# Side-chain preferences of a nanobody designed against a COQ10 START domain protein

A tryptophan on a beta strand is the most distinctive residue of this site on the coenzyme Q-binding protein COQ10 START domain-containing protein from Dactylosporangium. The surrounding surface offers a tyrosine, a histidine, an arginine and several aspartates. Nothing here is measured experimentally: all structures and binding effects are computational predictions.

Target sequence: MIIVQDAVRVGVPAASAYAHLVRFDEYPRFMSGVLGCTPVDDAAAHLTLDVGGCRVELDAVIADTDPDAYVHWDAATLSESFWLQETAGHTDVTAVLRLDQHSVRLYDDLPEDVLRRRLRMDLKGFRRLCEESGDAR

Starting nanobody: EVKLVESGGGLVQPGGSLRLSCAASGFTFIKYIMGWYRQTPGKQRDLVADIRSRGYAFYGDSVKGRFTISRDNTKNTVYLQMNSLKPEDTAVYYCAAQSKRRPNTIYWGQGTQVTVSS

Backbone model:
Amino acid sequence: MIIVQDAVRVGVPAASAYAHLVRFDEYPRFMSGVLGCTPVDDAAAHLTLDVGGCRVELDAVIADTDPDAYVHWDAATLSESFWLQETAGHTDVTAVLRLDQHSVRLYDDLPEDVLRRRLRMDLKGFRRLCEESGDAR
Amino acid sequence: EVKLVESGGGLVQPGGSLRLSCAASGFTFIKYIMGWYRQTPGKQRDLVADIRSRGYAFYGDSVKGRFTISRDNTKNTVYLQMNSLKPEDTAVYYCAAQSKRRPNTIYWGQGTQVTVSS
Repeated sequence: MIIVQDAVRVGVPAASAYAHLVRFDEYPRFMSGVLGCTPVDDAAAHLTLDVGGCRVELDAVIADTDPDAYVHWDAATLSESFWLQETAGHTDVTAVLRLDQHSVRLYDDLPEDVLRRRLRMDLKGFRRLCEESGDAR
Repeated sequence: EVKLVESGGGLVQPGGSLRLSCAASGFTFIKYIMGWYRQTPGKQRDLVADIRSRGYAFYGDSVKGRFTISRDNTKNTVYLQMNSLKPEDTAVYYCAAQSKRRPNTIYWGQGTQVTVSS
């Protein structure tokens, strides 16, 4: 089991950041290594990811939320939680990514650093998504 | 006032089973991630399992396949079913409630002792 955490501060209110996180069809716009995303419904999608050179297929759902504050998505072997804390019109986004490397067989020795770098890139992409979407407002 | 009350700890033989319960009050139960942690003297608290309001659970590697976390949102109660107990499971087990709105806000119970005697 690999668990990594990182944070980014985005230049939008928490409601704006939250609105992106509850729409699974927007995840390819900020997640690294998305090879495919096929929506199943508003809160679920089939994802195909490249994680450290391995192809991983996931059936992901938005499994838990608290409006403007929290989003958790779950795909059994991979899950991610986002906490949103607004101060002064900006939002601190903390993300925790969990991978059961043994269940998905993503190299038994997949380096934690690979997943950390992926999370850092995803959070930078999320900041860009939020700030480009919110500029006209 | 937030209150977490653990029960169900005790002494059990290796290979035995125990069921822990935690009754919660003083907060909106479904807005919290509920969990069990354990601690041995001189060491930090380790996550055993946590569970979200819709039943999505996460387990530490050392207990996966042996322990099952569950919650009853109508009774504001979280449970830990502990099977195939080993001497290394001996610890104080703490109920925890983590805020979905403020991730650094974690409430703790007083703990319940689990002892697995060889």

Numbering runs sequentially along each chain, without an antibody scheme. In the starting model, the binder's CDR2 loop lies across target Ala63, Asp64, His72 and Arg98, while CDR3 reaches Asp66, Tyr70 and the tryptophan, Trp83. Each step mutates the best design so far and is compared with it.

1. R52S/K100P ranks far worse and is set aside. Before mutation, binder Arg52 in CDR2 lies against target Asp64 and His72 and hydrogen-bonds to Tyr70, while binder Lys100 in CDR3 forms a salt bridge with target Asp64. The variant cannot be placed reliably. Proline removes a charge and restricts the backbone, which may matter, but the mutations cannot be judged separately.

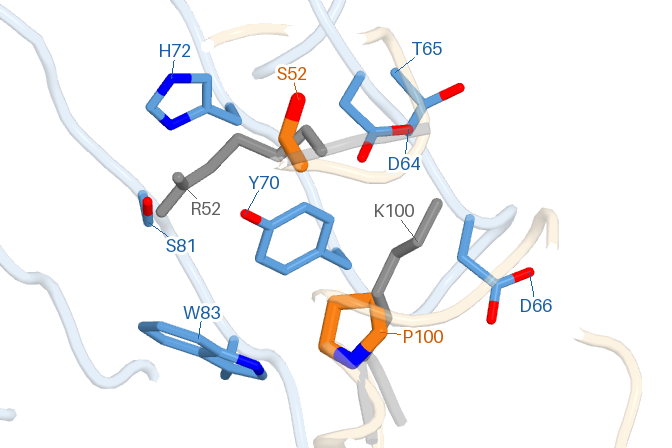
R52S/K100P is laid onto the earlier pose near target Asp64, Tyr70 and His72, with old side chains gray, new ones orange and target residues blue. Dashes in these pictures mark polar contacts in a single prediction; the text counts only contacts that most of the models share.

2. I33V/R54V gives a large predicted loss and is dropped. Binder Ile33 in CDR1 originally rests on target Tyr70, and binder Arg54 in CDR2 on target Ala63. Valine shortens both side chains and might loosen these contacts, although the modelled complex is too uncertain to show this.

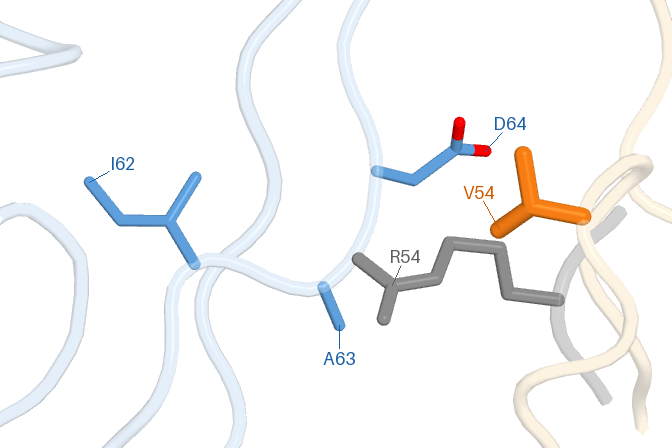
R54V is shown beside target Ile62, Ala63 and Asp64.

3. With Y56R/Y59W, both in CDR2, the nanobody is predicted to bind much more weakly, so the starting design stays. Binder Tyr56 covers target Val61, Ala63 and Asp74, whereas binder Tyr59 only grazes target Min1's position at the chain start, the residue Met1. No dependable pose emerges for the variant. Losing a flat ring over a partly nonpolar patch is a plausible cause.

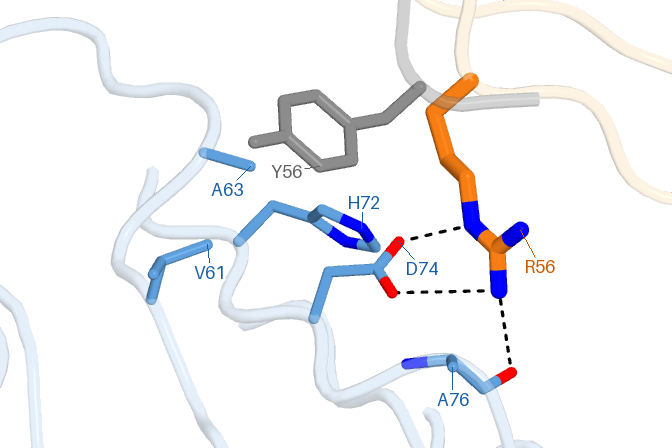
Y56R appears with target Val61, Ala63 and Asp74.

4. R54G is predicted to be tolerated, ranking about the same, and is not carried forward. The binder's arginine leans on target Ala63, while glycine makes no lasting contact. This side chain therefore seems to contribute little in the starting design.

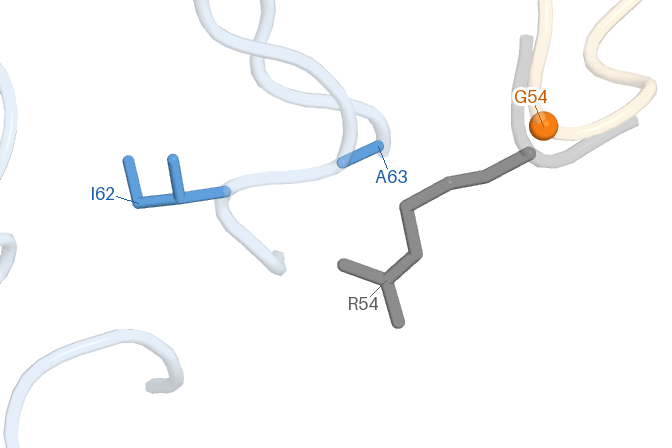
R54G is drawn next to target Ile62 and Ala63.

5. R52V produces a large predicted gain and becomes the best design so far. Valine keeps the binder's packing against target Asp64 and His72, gives up the hydrogen bond to Tyr70, and removes a positive charge near target Arg98. Neighbouring binder Ser53 gains a backbone hydrogen bond to target Asp64. Relief of charge repulsion, perhaps with better seating of CDR2, is the likely explanation.

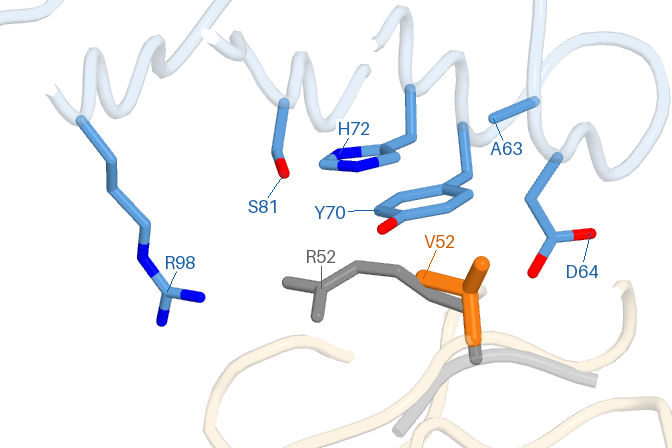
R52V is shown among target Asp64, Tyr70, His72 and Arg98.

6. I33Y/Y56R is predicted to be severely damaging and is discarded. Binder Ile33 had touched target Tyr70 and Trp83, and binder Tyr56 the patch around target Val61; the variant has no trustworthy placement. Y56R again accompanies a large loss, though crowding by the bulkier Tyr33 could also contribute.

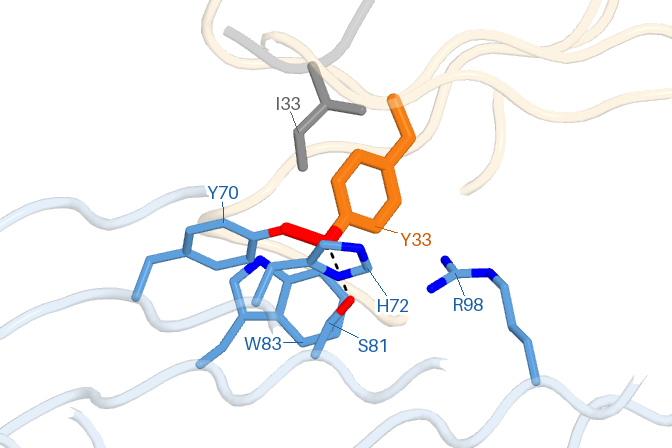
I33Y appears near target Tyr70, His72 and Trp83.

7. F58S/P103W is predicted to bind more tightly, and both mutations are kept. In CDR2, Ser58 retains the phenylalanine's contact with target Met1 and replaces packing on Arg98 with a hydrogen bond. In CDR3, Pro103 had met target Trp83 and Gln85, whereas tryptophan spreads across Gln5, Trp83, Thr94 and Val96. The wider coverage, the new polar bond or both may account for the gain. Binder Asp61 also acquires a hydrogen bond to target Gln101.

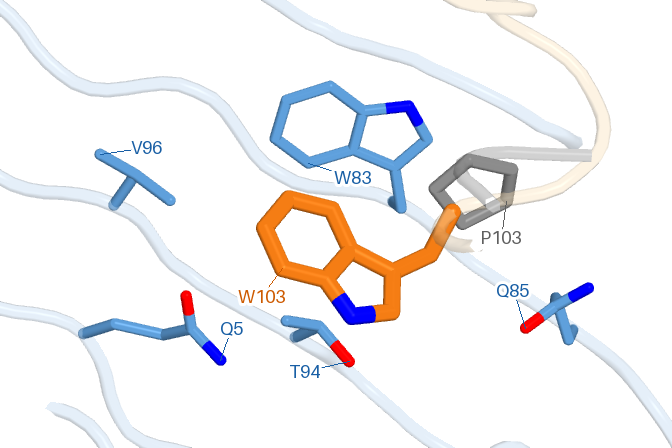
P103W is drawn with target Gln5, Trp83, Thr94 and Val96.

8. Y56G/S58R ranks far worse and is rejected. Binder Gly56 leaves the tyrosine's patch of target Val61, Ala63 and Asp74 without a steady partner at this position. Binder Arg58 hydrogen-bonds to target His72, but puts a like charge beside target Arg98, where serine had made a hydrogen bond. Lost packing and repulsion are both reasonable suspects.

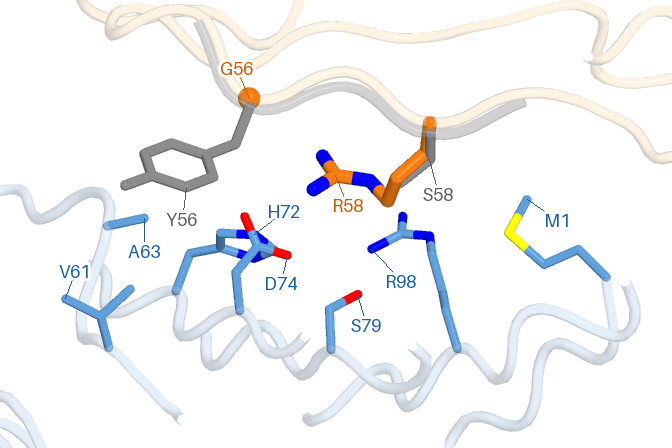
Y56G/S58R is shown with target Val61, Ala63, His72 and Arg98.

9. R102N/W103F, in CDR3, is predicted to be advantageous and is carried forward. Binder Arg102 had only brushed target Trp83 and Gln85, whereas asparagine hydrogen-bonds to Gln85. Binder Phe103 no longer reaches target Val96, but still lies against Gln5, Trp83 and Thr94 and adds a backbone hydrogen bond to Gln85. Together, the smaller residues may let the loop fit this strand more closely.

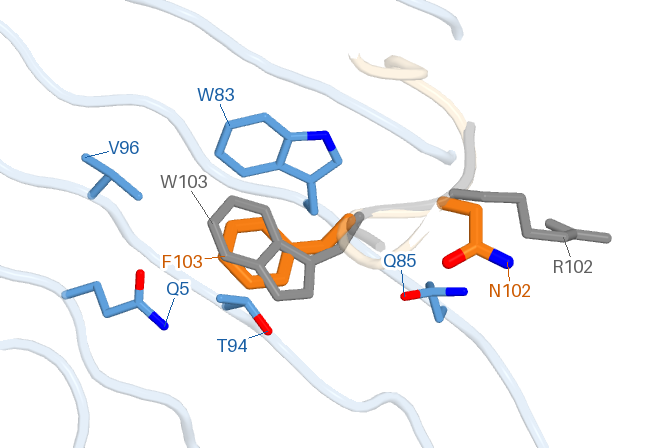
R102N/W103F appears beside target Gln5, Trp83, Gln85 and Thr94.

10. A large predicted loss follows K100V/R101N, which is not kept. Binder Lys100 and Arg101 had formed salt bridges with target Asp64 and Asp66, respectively. Valine still contacts target Asp66 and Tyr70, and asparagine hydrogen-bonds to Asp66, but neither offsets the negative charge. This acidic stretch appears to favor cationic partners, although binder Ser58 also loses its contacts with target Met1 and Arg98.

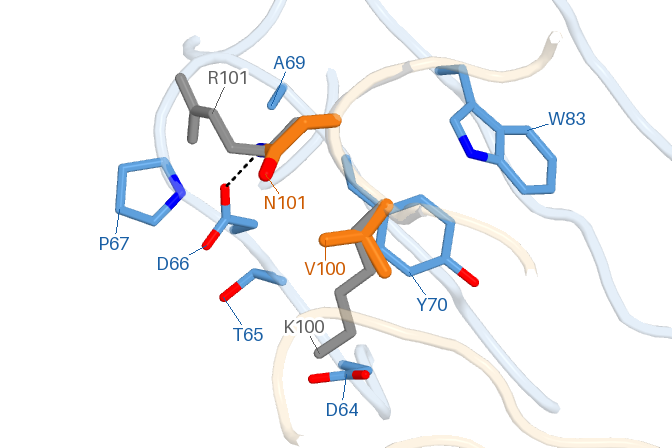
K100V/R101N is drawn near target Asp64, Asp66 and Tyr70.

11. The D50Q/F103T variant is predicted to bind far more weakly and is dropped. In CDR2, the salt bridge from Asp50 to target Arg98 dwindles to a glancing contact with glutamine. Binder Thr103 keeps target Trp83 and Thr94 but loses Gln5 and the backbone bond to Gln85. Binder Ser58 also stops hydrogen-bonding to target Arg98. Either the missing charge or the missing ring could dominate.

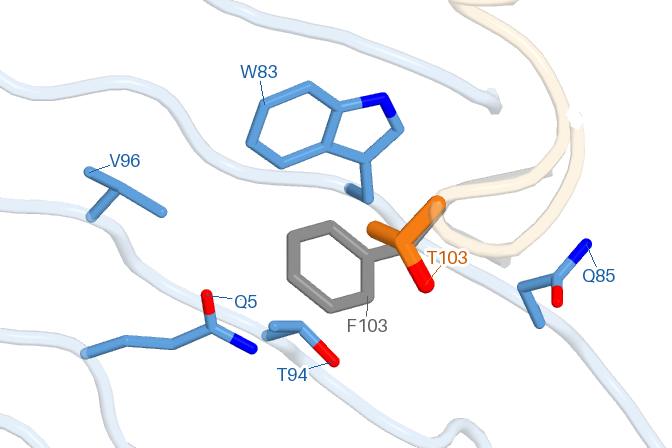
F103T is shown with target Gln5, Trp83, Gln85 and Thr94.

12. Y59L/N102I ranks worse, leaving the best design so far unchanged. Binder position 59 scarcely meets target Met1 with either residue. Isoleucine at binder position 102 lacks the asparagine's amide and loses the hydrogen bond to target Gln85, a possible cause. Further away, binder Ser58 loses its bond to target Arg98, and binder Arg101 its packing on target Asp66.

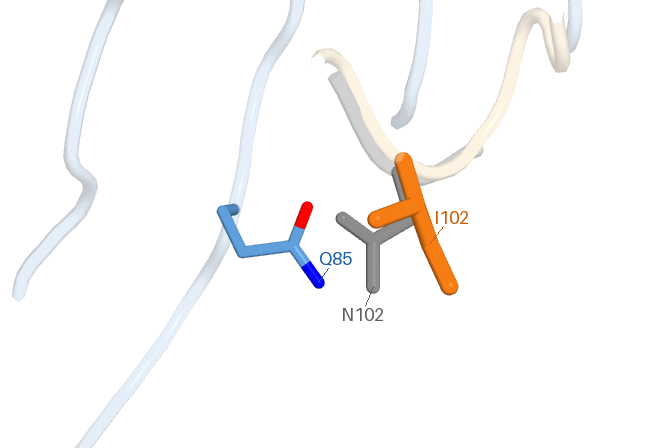
N102I appears next to target Gln85.

13. S53Y/K100Y is predicted to be strongly damaging and is set aside. Binder Ser53 and Lys100 both engaged target Asp64, through hydrogen bonding and a salt bridge respectively. Bulky, neutral tyrosines probably cannot reproduce that arrangement, but the variant's position on the target is unresolved.

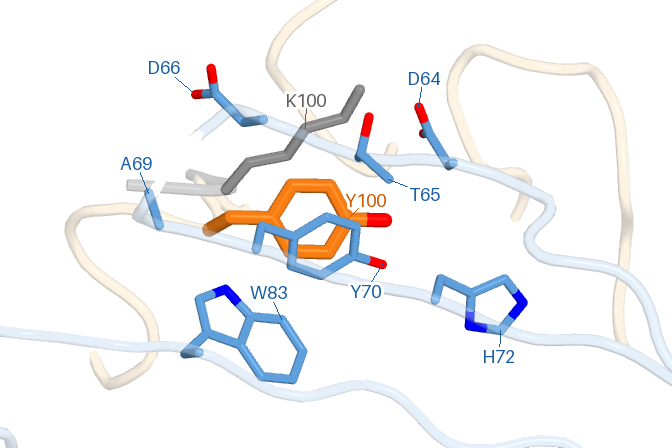
K100Y is laid onto the earlier pose near target Asp64, Asp66 and Tyr70.

14. S99L, in CDR3, gives a predicted loss and is not retained. Serine and leucine both make a backbone hydrogen bond to target Trp83, and binder Lys100 even gains packing on target Asp64. The contacts do not explain this result.

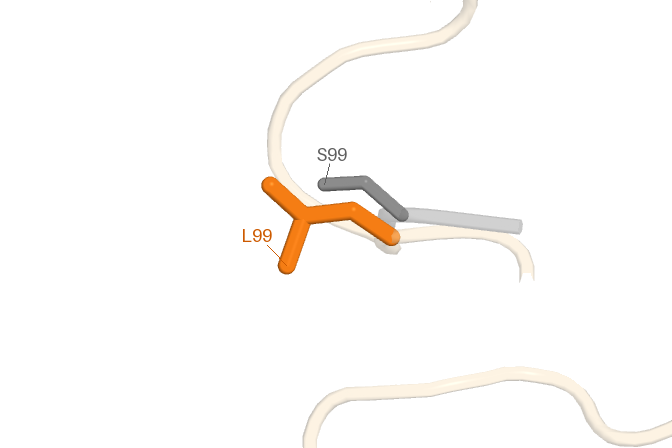
S99L is shown with no target residue close enough to be drawn.

15. N102D is predicted to be neutral, and asparagine stays. Either binder residue hydrogen-bonds to target Gln85. Their similar size and shared ability to accept a hydrogen bond suggest that a short polar group matters more here than charge.

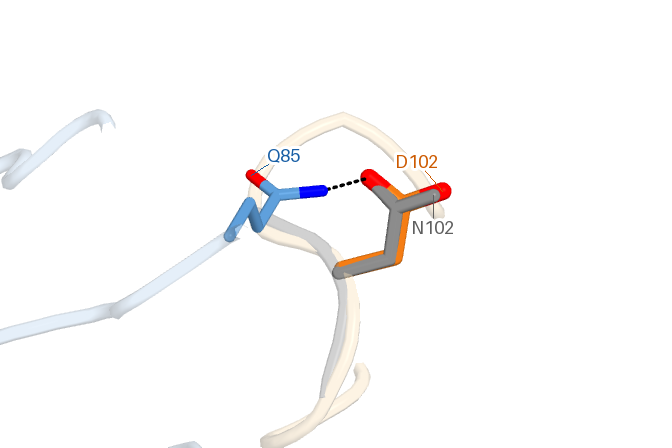
N102D is drawn beside target Gln85.

16. I30T/F103Y ranks about the same and is not adopted. Position 30 in CDR1 has no persistent target contact before or after. Binder Tyr103 preserves packing on target Trp83 and Thr94 and hydrogen-bonds to Gln5, but lacks the backbone bond to Gln85. Binder Lys100 gains a bond to the backbone of target Thr65. These exchanges may roughly cancel.

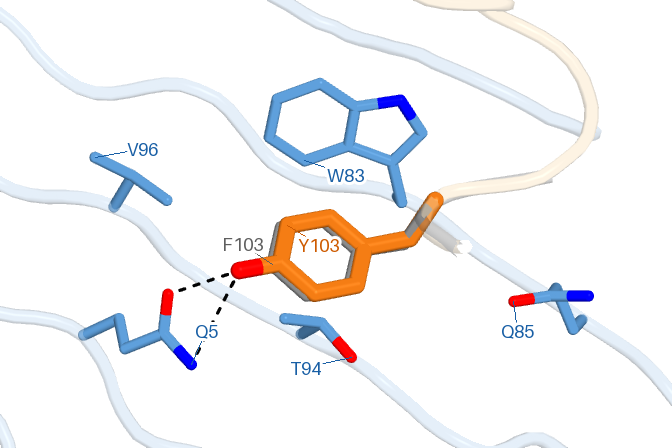
F103Y appears with target Gln5, Trp83, Gln85 and Thr94.

The best design overall comes from step 9. It differs from the start by R52V/F58S/R102N/P103F, ranks far better, and has a confidently predicted interface.

Final nanobody: EVKLVESGGGLVQPGGSLRLSCAASGFTFIKYIMGWYRQTPGKQRDLVADIVSRGYASYGDSVKGRFTISRDNTKNTVYLQMNSLKPEDTAVYYCAAQSKRNFNTIYWGQGTQVTVSS

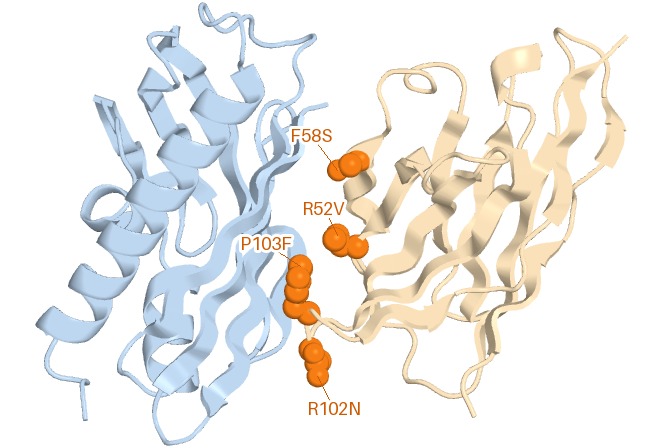
The whole final complex shows the target in pale blue and the binder in pale orange, with side chains that differ from the start as orange spheres.

In CDR2, the predictions favor a compact, uncharged residue at position 52, where valine gives the only gain traced to a single mutation. Evidence from paired mutations is less direct, but supports an acidic Asp50 and a small polar Ser58 facing target Arg98, a small hydrogen-bonding Ser53 beside target Asp64, and an aromatic Tyr56 over target Val61 and Ala63. In CDR1, the aliphatic Ile33 is best left against target Tyr70.

In CDR3, they favor positive charges at 100 and 101 for target Asp64 and Asp66, a short polar residue at 102 for target Gln85, and phenylalanine or tyrosine at 103 against target Trp83 and Thr94. They disfavor positive charge near target Arg98, leucine at binder position 99, and combinations that remove the salt bridges or the rings at binder positions 56 and 103.